# Varying a nanobody against a PqqD family protein

The surface covered by this nanobody, on a PqqD family protein from the Terrabacteria group, consisted of an exposed strand, the loops at its ends and a largely nonpolar patch on the neighbouring helices. All structures and changes in binding described here were predicted by computation, and none was measured.

Target sequence: MKLKSSFVTHNTDAEHVMISVDSQAFSGLVRSNSTAAYIVEMLKAGATESQLVGACLERYEVDELEAQAGVAYVLEMLRAIDALDE

Starting nanobody: EVQLVESGGGLVQPGRSLTLSCAASGFTVSTSYMGWYRQAPGKQRELVALIVRFFMMYADSVKGRFTISRDNAKNSIYLQMNSLRPEDTALYYCAKVVNLDSFRSSDEYFYWGQGTQVTVSS

This is the structural model for those sequences.
């Protein structure tokens, strides 16, 4: 699965923002925390759900259940706004 | 029983600010998909802002001006509305969104409050 190229991100220490630049996709602004932004950035190159979970386990001190739930919530949101190529 | 009670609406001049509040009962806000929607006279109800775990989503018409937030201790959500414009005049609803696939729809997968009126006029 891969983030659609019509979605553009802006990440700083203080804020993480994503917008659609395609008028046929979701038109609005999405703000997130740094964990969600990290998952989104990995999806730009493409990743499986298993790869996203593994990356979160390596980067954060969380257990597998927490990582799986966090990844699932991010993917659910991205699917709802049609931001994923699967 | 799911209940949502909005407050904080009023009549304000263009360029001013308001903060809307929504107190929820019968469920836990922190684990729910919550949003603010609005309906202007003669128009369809539309999404204003949505909060889903660590995502905050905003419609283009309000981005940069409105901020959704959550206070888990008070089981409440808020909408900070800055730089208000006459086109922001509407009845504002707090919503619990059951199914994210339908977050743009106003009908099938929502619990609604009674709404609070915001009027932006000179």

Numbering is sequential along each chain, with no antibody scheme applied. The binder's CDR2 loop lay along the target strand from Leu29 to Ser32. CDR1 reached target Glu76, while CDR3 covered the area around target Phe26, Met77, Ala80 and Ile81. Each trial mutated the current lead, meaning the best binder design so far, initially the starting nanobody.

## Trial 1: Positions 54 and 56

The mutant carried threonine in place of Phe54 and isoleucine in place of Met56; predicted binding was greatly diminished. Phe54 had hydrogen-bonded backbone to backbone with target Asn33 and rested against Asn33, Ala36, Gly70 and Val74. Met56 had paired its backbone with target Arg31.

The variant could not be placed reliably on the target. Lost nonpolar bulk at position 54 was a plausible cause, though the mutations were not separated, and neither was kept.

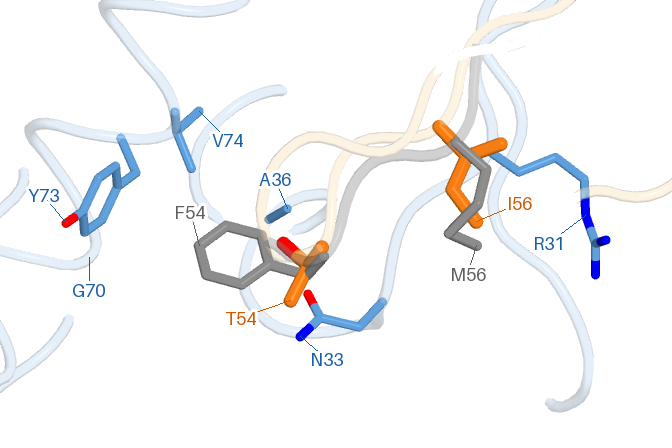
Threonine in place of Phe54 and isoleucine in place of Met56, overlaid on the earlier pose, with old side chains gray, new ones orange and target residues, including Arg31, Asn33 and Val74, blue. The close-ups each come from a single predicted structure, whose polar contacts are dashed; a bond that most other predictions lack is treated as absent in the text.

## Trial 2: Position 104

Checked in silico, leucine in place of Arg104 looked like a wash. This CDR3 arginine had only grazed target Phe26, whereas leucine settled against the ring. A nonpolar side chain suits an aromatic neighbour, but the added contact brought no evident advantage, and the current lead kept Arg104.

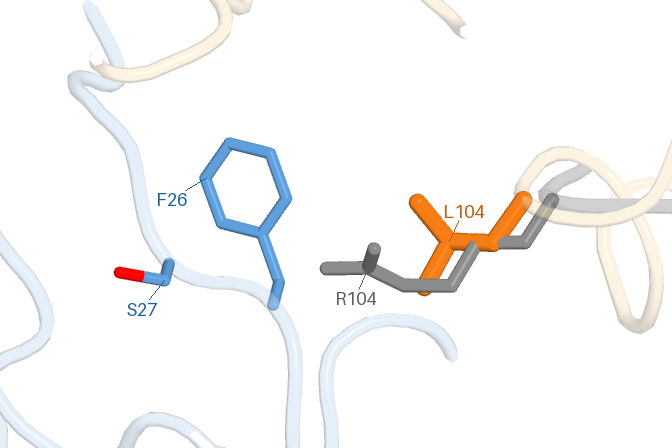
Leucine in place of Arg104, beside target Phe26 and Ser27.

## Trial 3: Positions 58 and 104

A variant with tryptophan in place of Tyr58 and methionine in place of Arg104 was built from the current lead, and was predicted to be much the weaker binder. Tyr58 had formed a backbone hydrogen bond with target Leu29 while lying against Leu29 and Arg31. Arg104 had merely brushed target Phe26.

No dependable pose emerged, and the pair was dropped. Because position 104 had tolerated leucine, the bulky tryptophan was the likelier suspect.

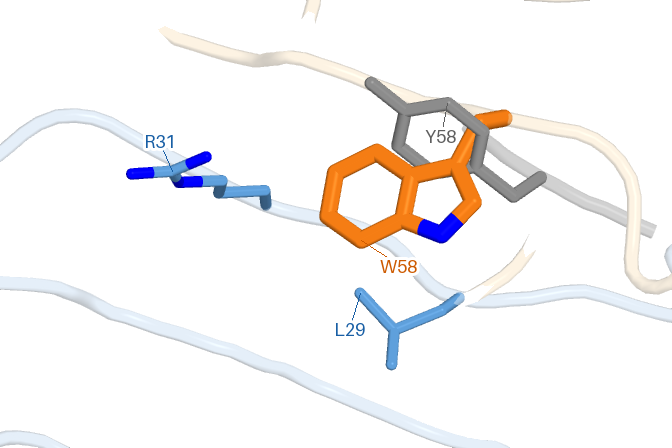
Tryptophan in place of Tyr58, beside target Leu29 and Arg31.

## Trial 4: Positions 33 and 100

Consider phenylalanine in place of Tyr33 and glutamine in place of Leu100: together they badly hurt predicted binding. The binder's Tyr33, in CDR1, had hydrogen-bonded to target Glu76, and Leu100, in CDR3, had leaned on target Glu76, Met77 and Ala80.

Phenylalanine lacks the hydroxyl for that bond, and glutamine brings a polar amide to a mostly nonpolar patch. Either could explain why this discarded variant had no clear placement.

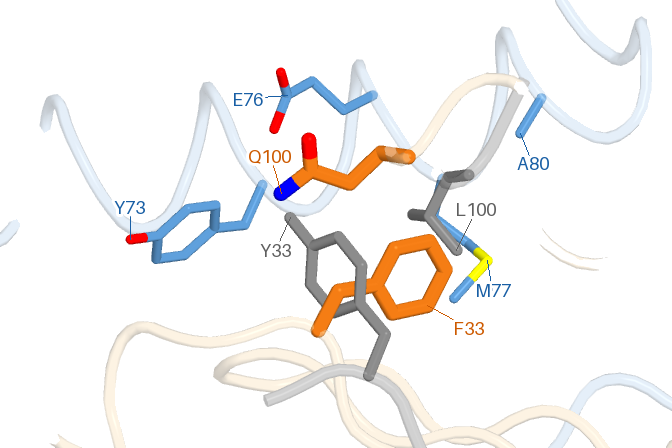
Phenylalanine in place of Tyr33 and glutamine in place of Leu100, near target Glu76, Met77 and Ala80.

## Trial 5: Position 100

Against the current lead, tyrosine in place of Leu100 was predicted to leave the nanobody a poorer binder. Leucine's fit against target Glu76, Met77 and Ala80 gave way to an uncertain pose. This stretch of helix may suit a compact aliphatic group better than a long, rigid ring with a polar tip. Leu100 stayed.

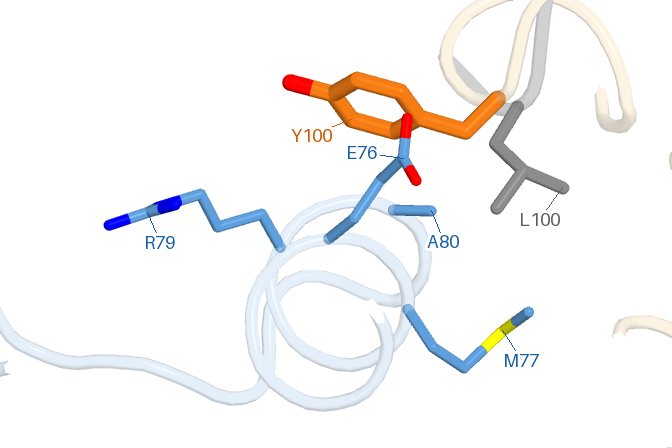
Tyrosine in place of Leu100, near target Glu76, Met77, Arg79 and Ala80.

## Trial 6: Positions 103 and 104

The mutant had histidine in place of Phe103 and asparagine in place of Arg104; computed binding fell sharply. Phe103 had bridged the target's loop residue Phe26 and its helical Ala80 and Ile81, while Arg104 sat at the margin.

The new complex could not be modelled with confidence, and both mutations were set aside. Histidine is smaller and more polar than phenylalanine and probably suited that hydrophobic cluster less well, although asparagine may have contributed.

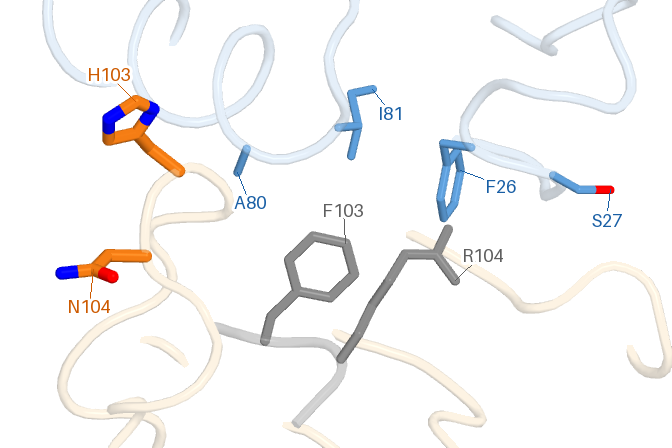
Histidine in place of Phe103 and asparagine in place of Arg104, overlaid on the earlier pose near target Phe26, Ala80 and Ile81.

## Trial 7: Position 58

Tested in silico, valine in place of Tyr58 looked like a downgrade. Tyrosine had covered target Leu29 and Arg31, and the valine variant found no convincing pose. Valine can make the same backbone hydrogen bond in principle, so the result suggested that the tyrosine side chain itself mattered. The current lead retained it.

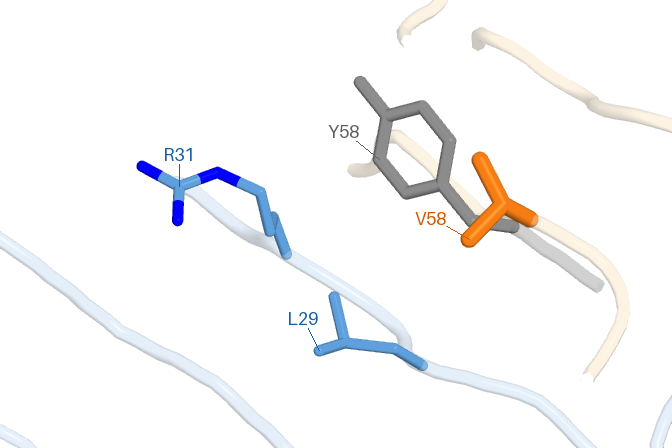
Valine in place of Tyr58, beside target Leu29 and Arg31.

## Trial 8: Position 54

Built from the current lead, the variant with methionine in place of Phe54 was predicted to be by far the stronger binder. Phenylalanine had touched target Asn33, Ala36, Gly70 and Val74. Methionine lay against target Asn33 and Tyr73, without the earlier backbone bond to Asn33. Elsewhere, binder Leu100 lost contact with target Met77, and binder Phe103 with target Ala80.

These contacts did not explain the gain, although a flexible side chain might fit beside the helices with less strain than a ring. The Met54 variant became the current lead.

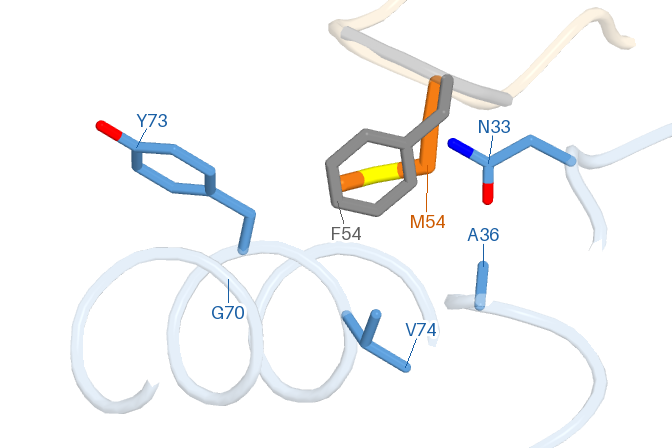
Methionine in place of Phe54, among target Asn33, Ala36, Gly70, Tyr73 and Val74.

## Trial 9: Positions 33 and 100

Take histidine in place of Tyr33 and lysine in place of Leu100: the pair severely hurt modelled binding. Tyr33 had supplied a hydrogen bond to target Glu76, and Leu100 had rested on target Glu76 and Ala80.

Lysine might seem a natural partner for that glutamate, but no trustworthy pose supported the pairing. Histidine's shorter reach or a charge on the nonpolar patch could have been responsible. Neither mutation was carried forward.

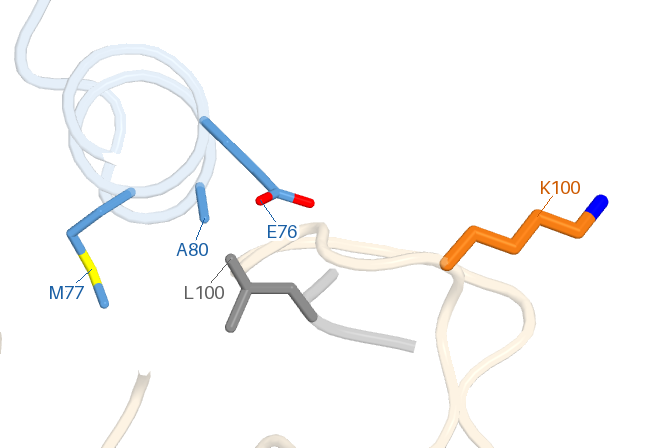
Lysine in place of Leu100, overlaid on the earlier pose near target Glu76, Met77 and Ala80.

## Trial 10: Positions 55 and 58

Relative to the current lead, valine in place of Phe55 and arginine in place of Tyr58 were predicted to make a far poorer binder. Phe55 had sat between the target's strand and helices, touching Val30, Ser32, Ala36, Val74 and Met77. Tyr58 had lain over target Leu29 and Arg31.

The variant lacked a settled pose and was dropped. Valine may have left the central pocket underfilled, and arginine may have been repelled by target Arg31.

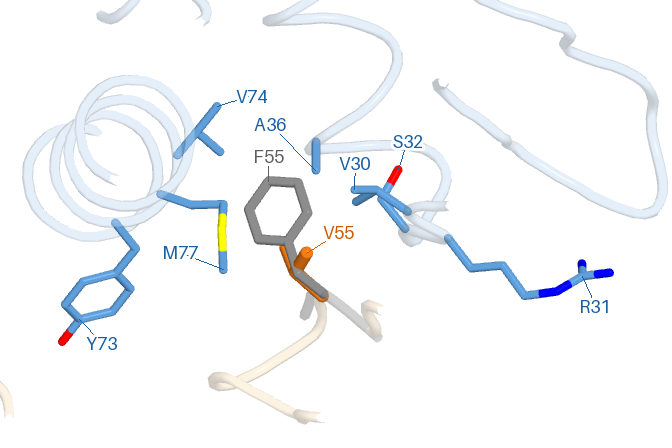
Valine in place of Phe55, overlaid on the earlier pose among target Val30, Ser32, Ala36, Val74 and Met77.

## Trial 11: Positions 52 and 54

The mutant combined isoleucine in place of Val52 with serine in place of Met54; expected binding was much diminished. Val52 had made no lasting target contact, whereas Met54 had met target Asn33 and Tyr73.

The binding arrangement became uncertain, and the current lead stood. As with threonine in trial 1, a small polar residue at position 54 accompanied a large loss, though again a second mutation clouded the cause.

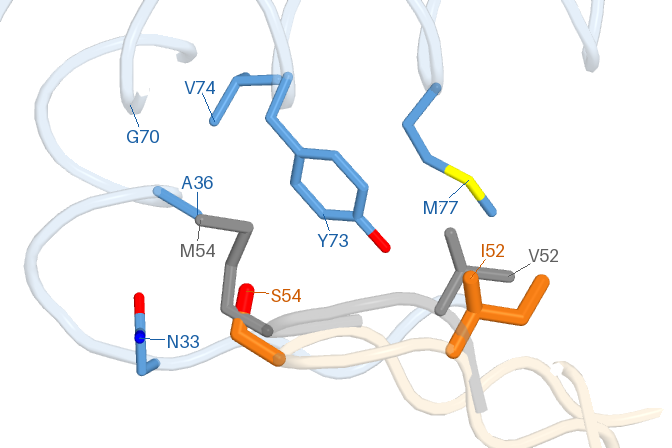
Serine in place of Met54 and isoleucine in place of Val52, near target Asn33, Tyr73 and Met77.

## Trial 12: Positions 55 and 59

Checked computationally, valine in place of Phe55 with serine in place of Ala59 looked like a major downgrade. Phe55 had occupied the pocket around target Val30, Val74 and Met77, while Ala59 had only skimmed target Ser27 and Gly28.

No reliable complex resulted, and the pair was discarded. Val55 had now fared badly with two different partners, which pointed toward the missing ring without isolating it.

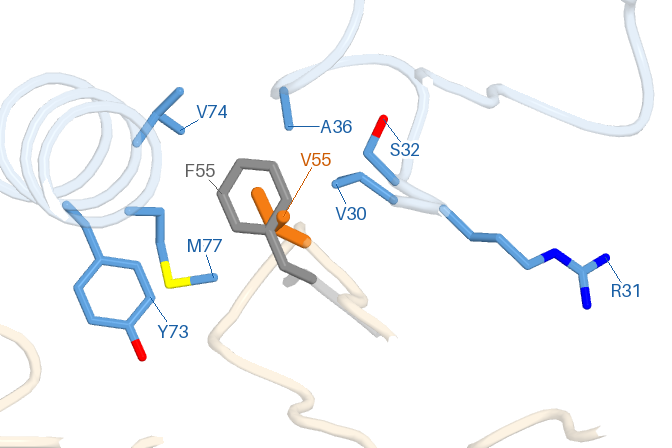
Valine in place of Phe55, among target Val30, Ser32, Ala36, Val74 and Met77.

## Trial 13: Position 56

The variant with glutamate in place of Met56, made from the current lead, was predicted to bind neither more strongly nor more weakly. Glutamate preserved the backbone bond to target Arg31 and replaced methionine's packing with a salt bridge to the same residue. Binder Met54 also gained a backbone bond to target Asn33 and contacts with Ala36 and Gly70.

The cost of stripping water from charged groups may have offset their attraction. The current lead was unchanged.

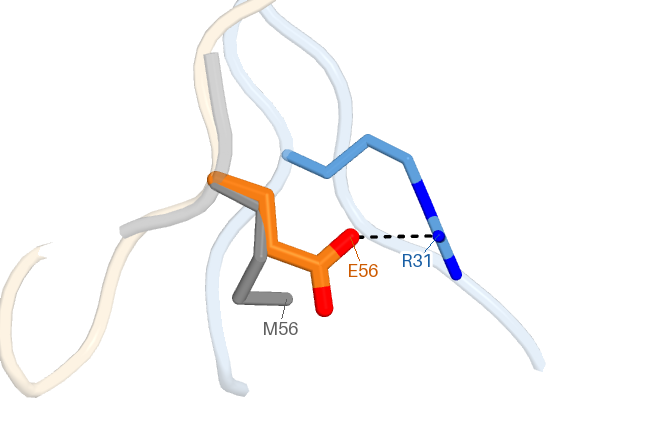
Glutamate in place of Met56, beside target Arg31.

## Trial 14: Positions 52 and 58

Consider methionine in place of Val52 and leucine in place of Tyr58: they greatly hurt predicted binding. Val52 had no persistent partner on the target, but Tyr58 had engaged target Leu29 and Arg31.

The variant could not be positioned with confidence and was not kept. Leucine may have been a poor substitute for a flat ring, or the longer methionine may have crowded the interface.

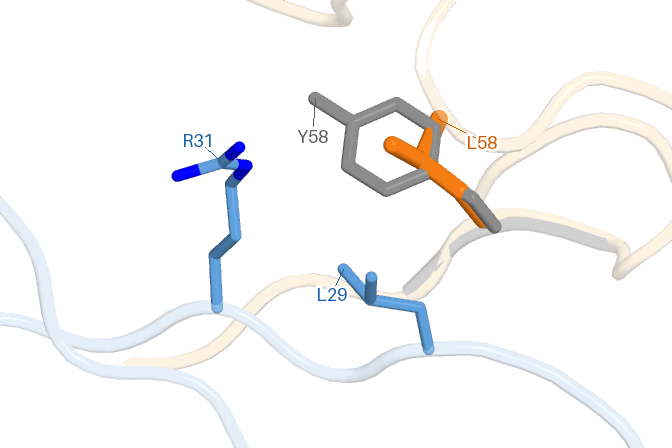
Leucine in place of Tyr58, overlaid on the earlier pose beside target Leu29 and Arg31.

## Trial 15: Positions 56 and 57

Against the current lead, glutamate in place of Met56 and leucine in place of Met57 were predicted to leave the nanobody a better binder. Glu56 again kept the backbone bond and formed a salt bridge with target Arg31. Leu57 retained methionine's contacts with target Phe26, Val30 and Met77 but no longer reached Ile81. Binder Met54 made the same gains as in trial 13.

Since Glu56 alone had made little difference, the benefit appeared to depend on Leu57, by itself or together with Glu56. Leucine is less flexible than methionine and may give up less freedom when buried. Both mutations joined Met54 in the current lead.

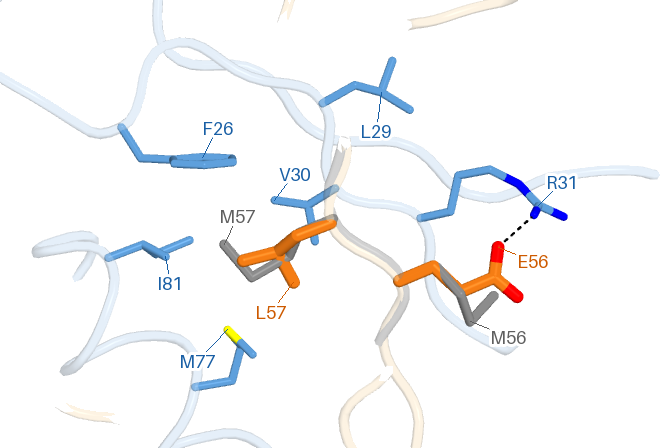
Leucine in place of Met57 and glutamate in place of Met56, near target Phe26, Val30, Arg31 and Met77.

## Trial 16: Positions 103 and 104

The mutant bore arginine in place of Phe103 and lysine in place of Arg104; modelled binding dropped steeply. In the current lead, Phe103 nestled against target Phe26, Ala80 and Ile81, and Arg104 hydrogen-bonded to the backbone of target Ala80.

The variant gave no credible pose and was set aside. A charge in the hydrophobic cluster was a likely problem, though lysine may also have failed to preserve the hydrogen bond.

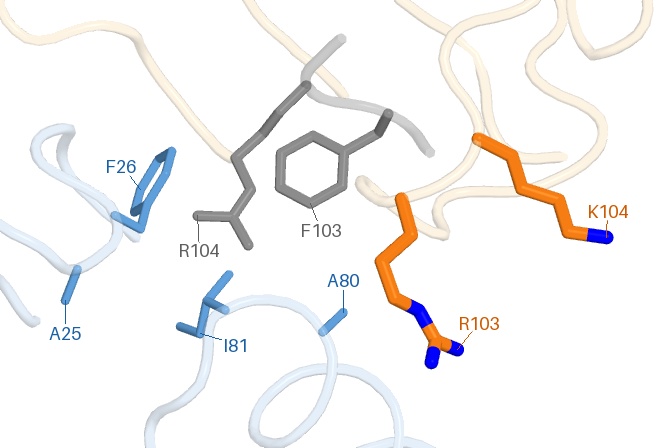
Arginine in place of Phe103 and lysine in place of Arg104, overlaid on the earlier pose near target Phe26, Ala80 and Ile81.

## Trial 17: Positions 58 and 100

Examined in silico, methionine in place of Tyr58 with tyrosine in place of Leu100 looked like a large downgrade. Met58 held the backbone bond to target Leu29 but lost tyrosine's packing against Leu29 and Arg31. Tyr100 touched target Glu76 without leucine's contacts to Met77 and Ala80.

Binder Met54 also lost touch with target Ala36, Gly70 and Val74. A new hydrogen bond from binder Asp60 to target Ser27 apparently could not make up for so much lost packing, and the current lead stayed.

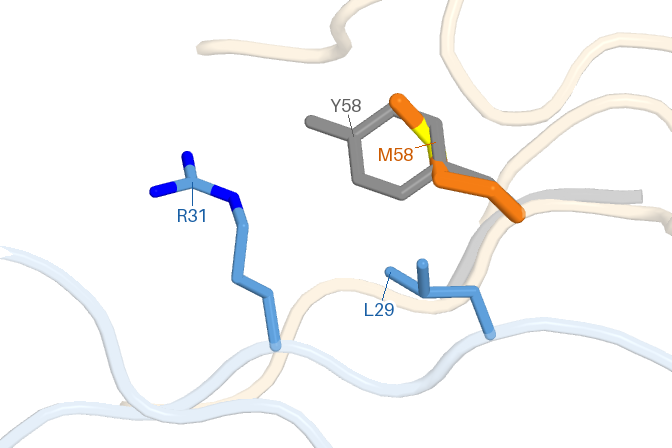
Methionine in place of Tyr58, beside target Leu29 and Arg31.

## Trial 18: Position 53

Take serine in place of Arg53: it badly hurt computed binding. This CDR2 arginine had rested against target Tyr73, and serine still did, while binder Asp60 gained a hydrogen bond to target Ser27.

The contacts left the loss unexplained. Arginine's long chain and flat, charged tip may have engaged the aromatic ring in a way serine could not. Arg53 was retained.

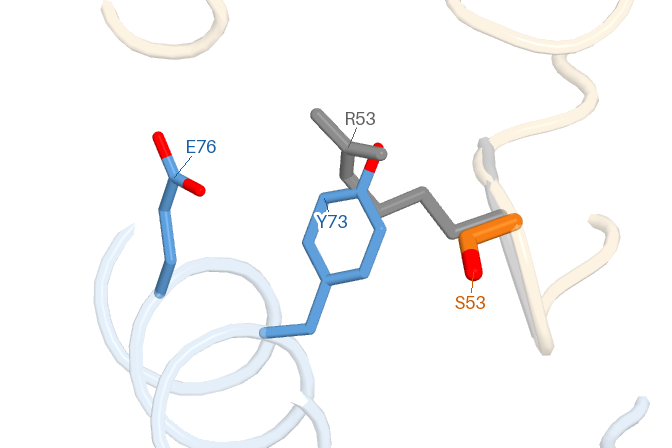
Serine in place of Arg53, near target Tyr73 and Glu76.

## The resulting design

The best design overall came from trial 15, with methionine in place of Phe54, glutamate in place of Met56 and leucine in place of Met57. It was predicted to bind far better than the starting nanobody.

Final sequence: EVQLVESGGGLVQPGRSLTLSCAASGFTVSTSYMGWYRQAPGKQRELVALIVRMFELYADSVKGRFTISRDNAKNSIYLQMNSLRPEDTALYYCAKVVNLDSFRSSDEYFYWGQGTQVTVSS

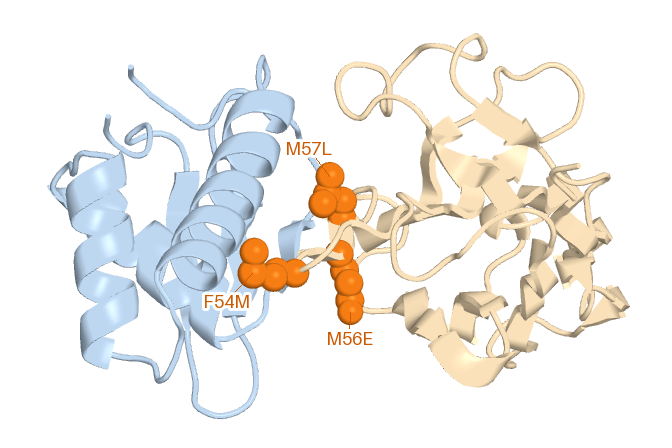
The whole final complex, with the target pale blue, the binder pale orange and the side chains that differ from the start as orange spheres.

## What this target wants from a binder

The predictions favored a CDR2 that paired its backbone with target Leu29, Arg31 and Asn33 while setting nonpolar side chains between the strand and helices. That meant flexible methionine at binder position 54, phenylalanine at 55 and leucine at 57, the last tested only alongside Glu56. Position 56 accepted methionine or glutamate opposite target Arg31. Single mutations supported keeping tyrosine at 58, over the strand, and arginine at 53, against target Tyr73.

Around this core, the favored binder had compact Leu100 on the helix, aromatic Phe103 by target Phe26 and Ile81, and Tyr33 hydrogen-bonded to target Glu76. Binder position 104 tolerated leucine in the starting design.

The clearest things to avoid in the binder were serine at 53, valine at 58 and tyrosine at 100, each of which lowered predicted binding on its own. Paired mutations argued, less directly, against small polar residues at 54, valine at 55, other replacements for Tyr58, polar or charged residues at 100 and 103, and loss of the Tyr33 hydroxyl.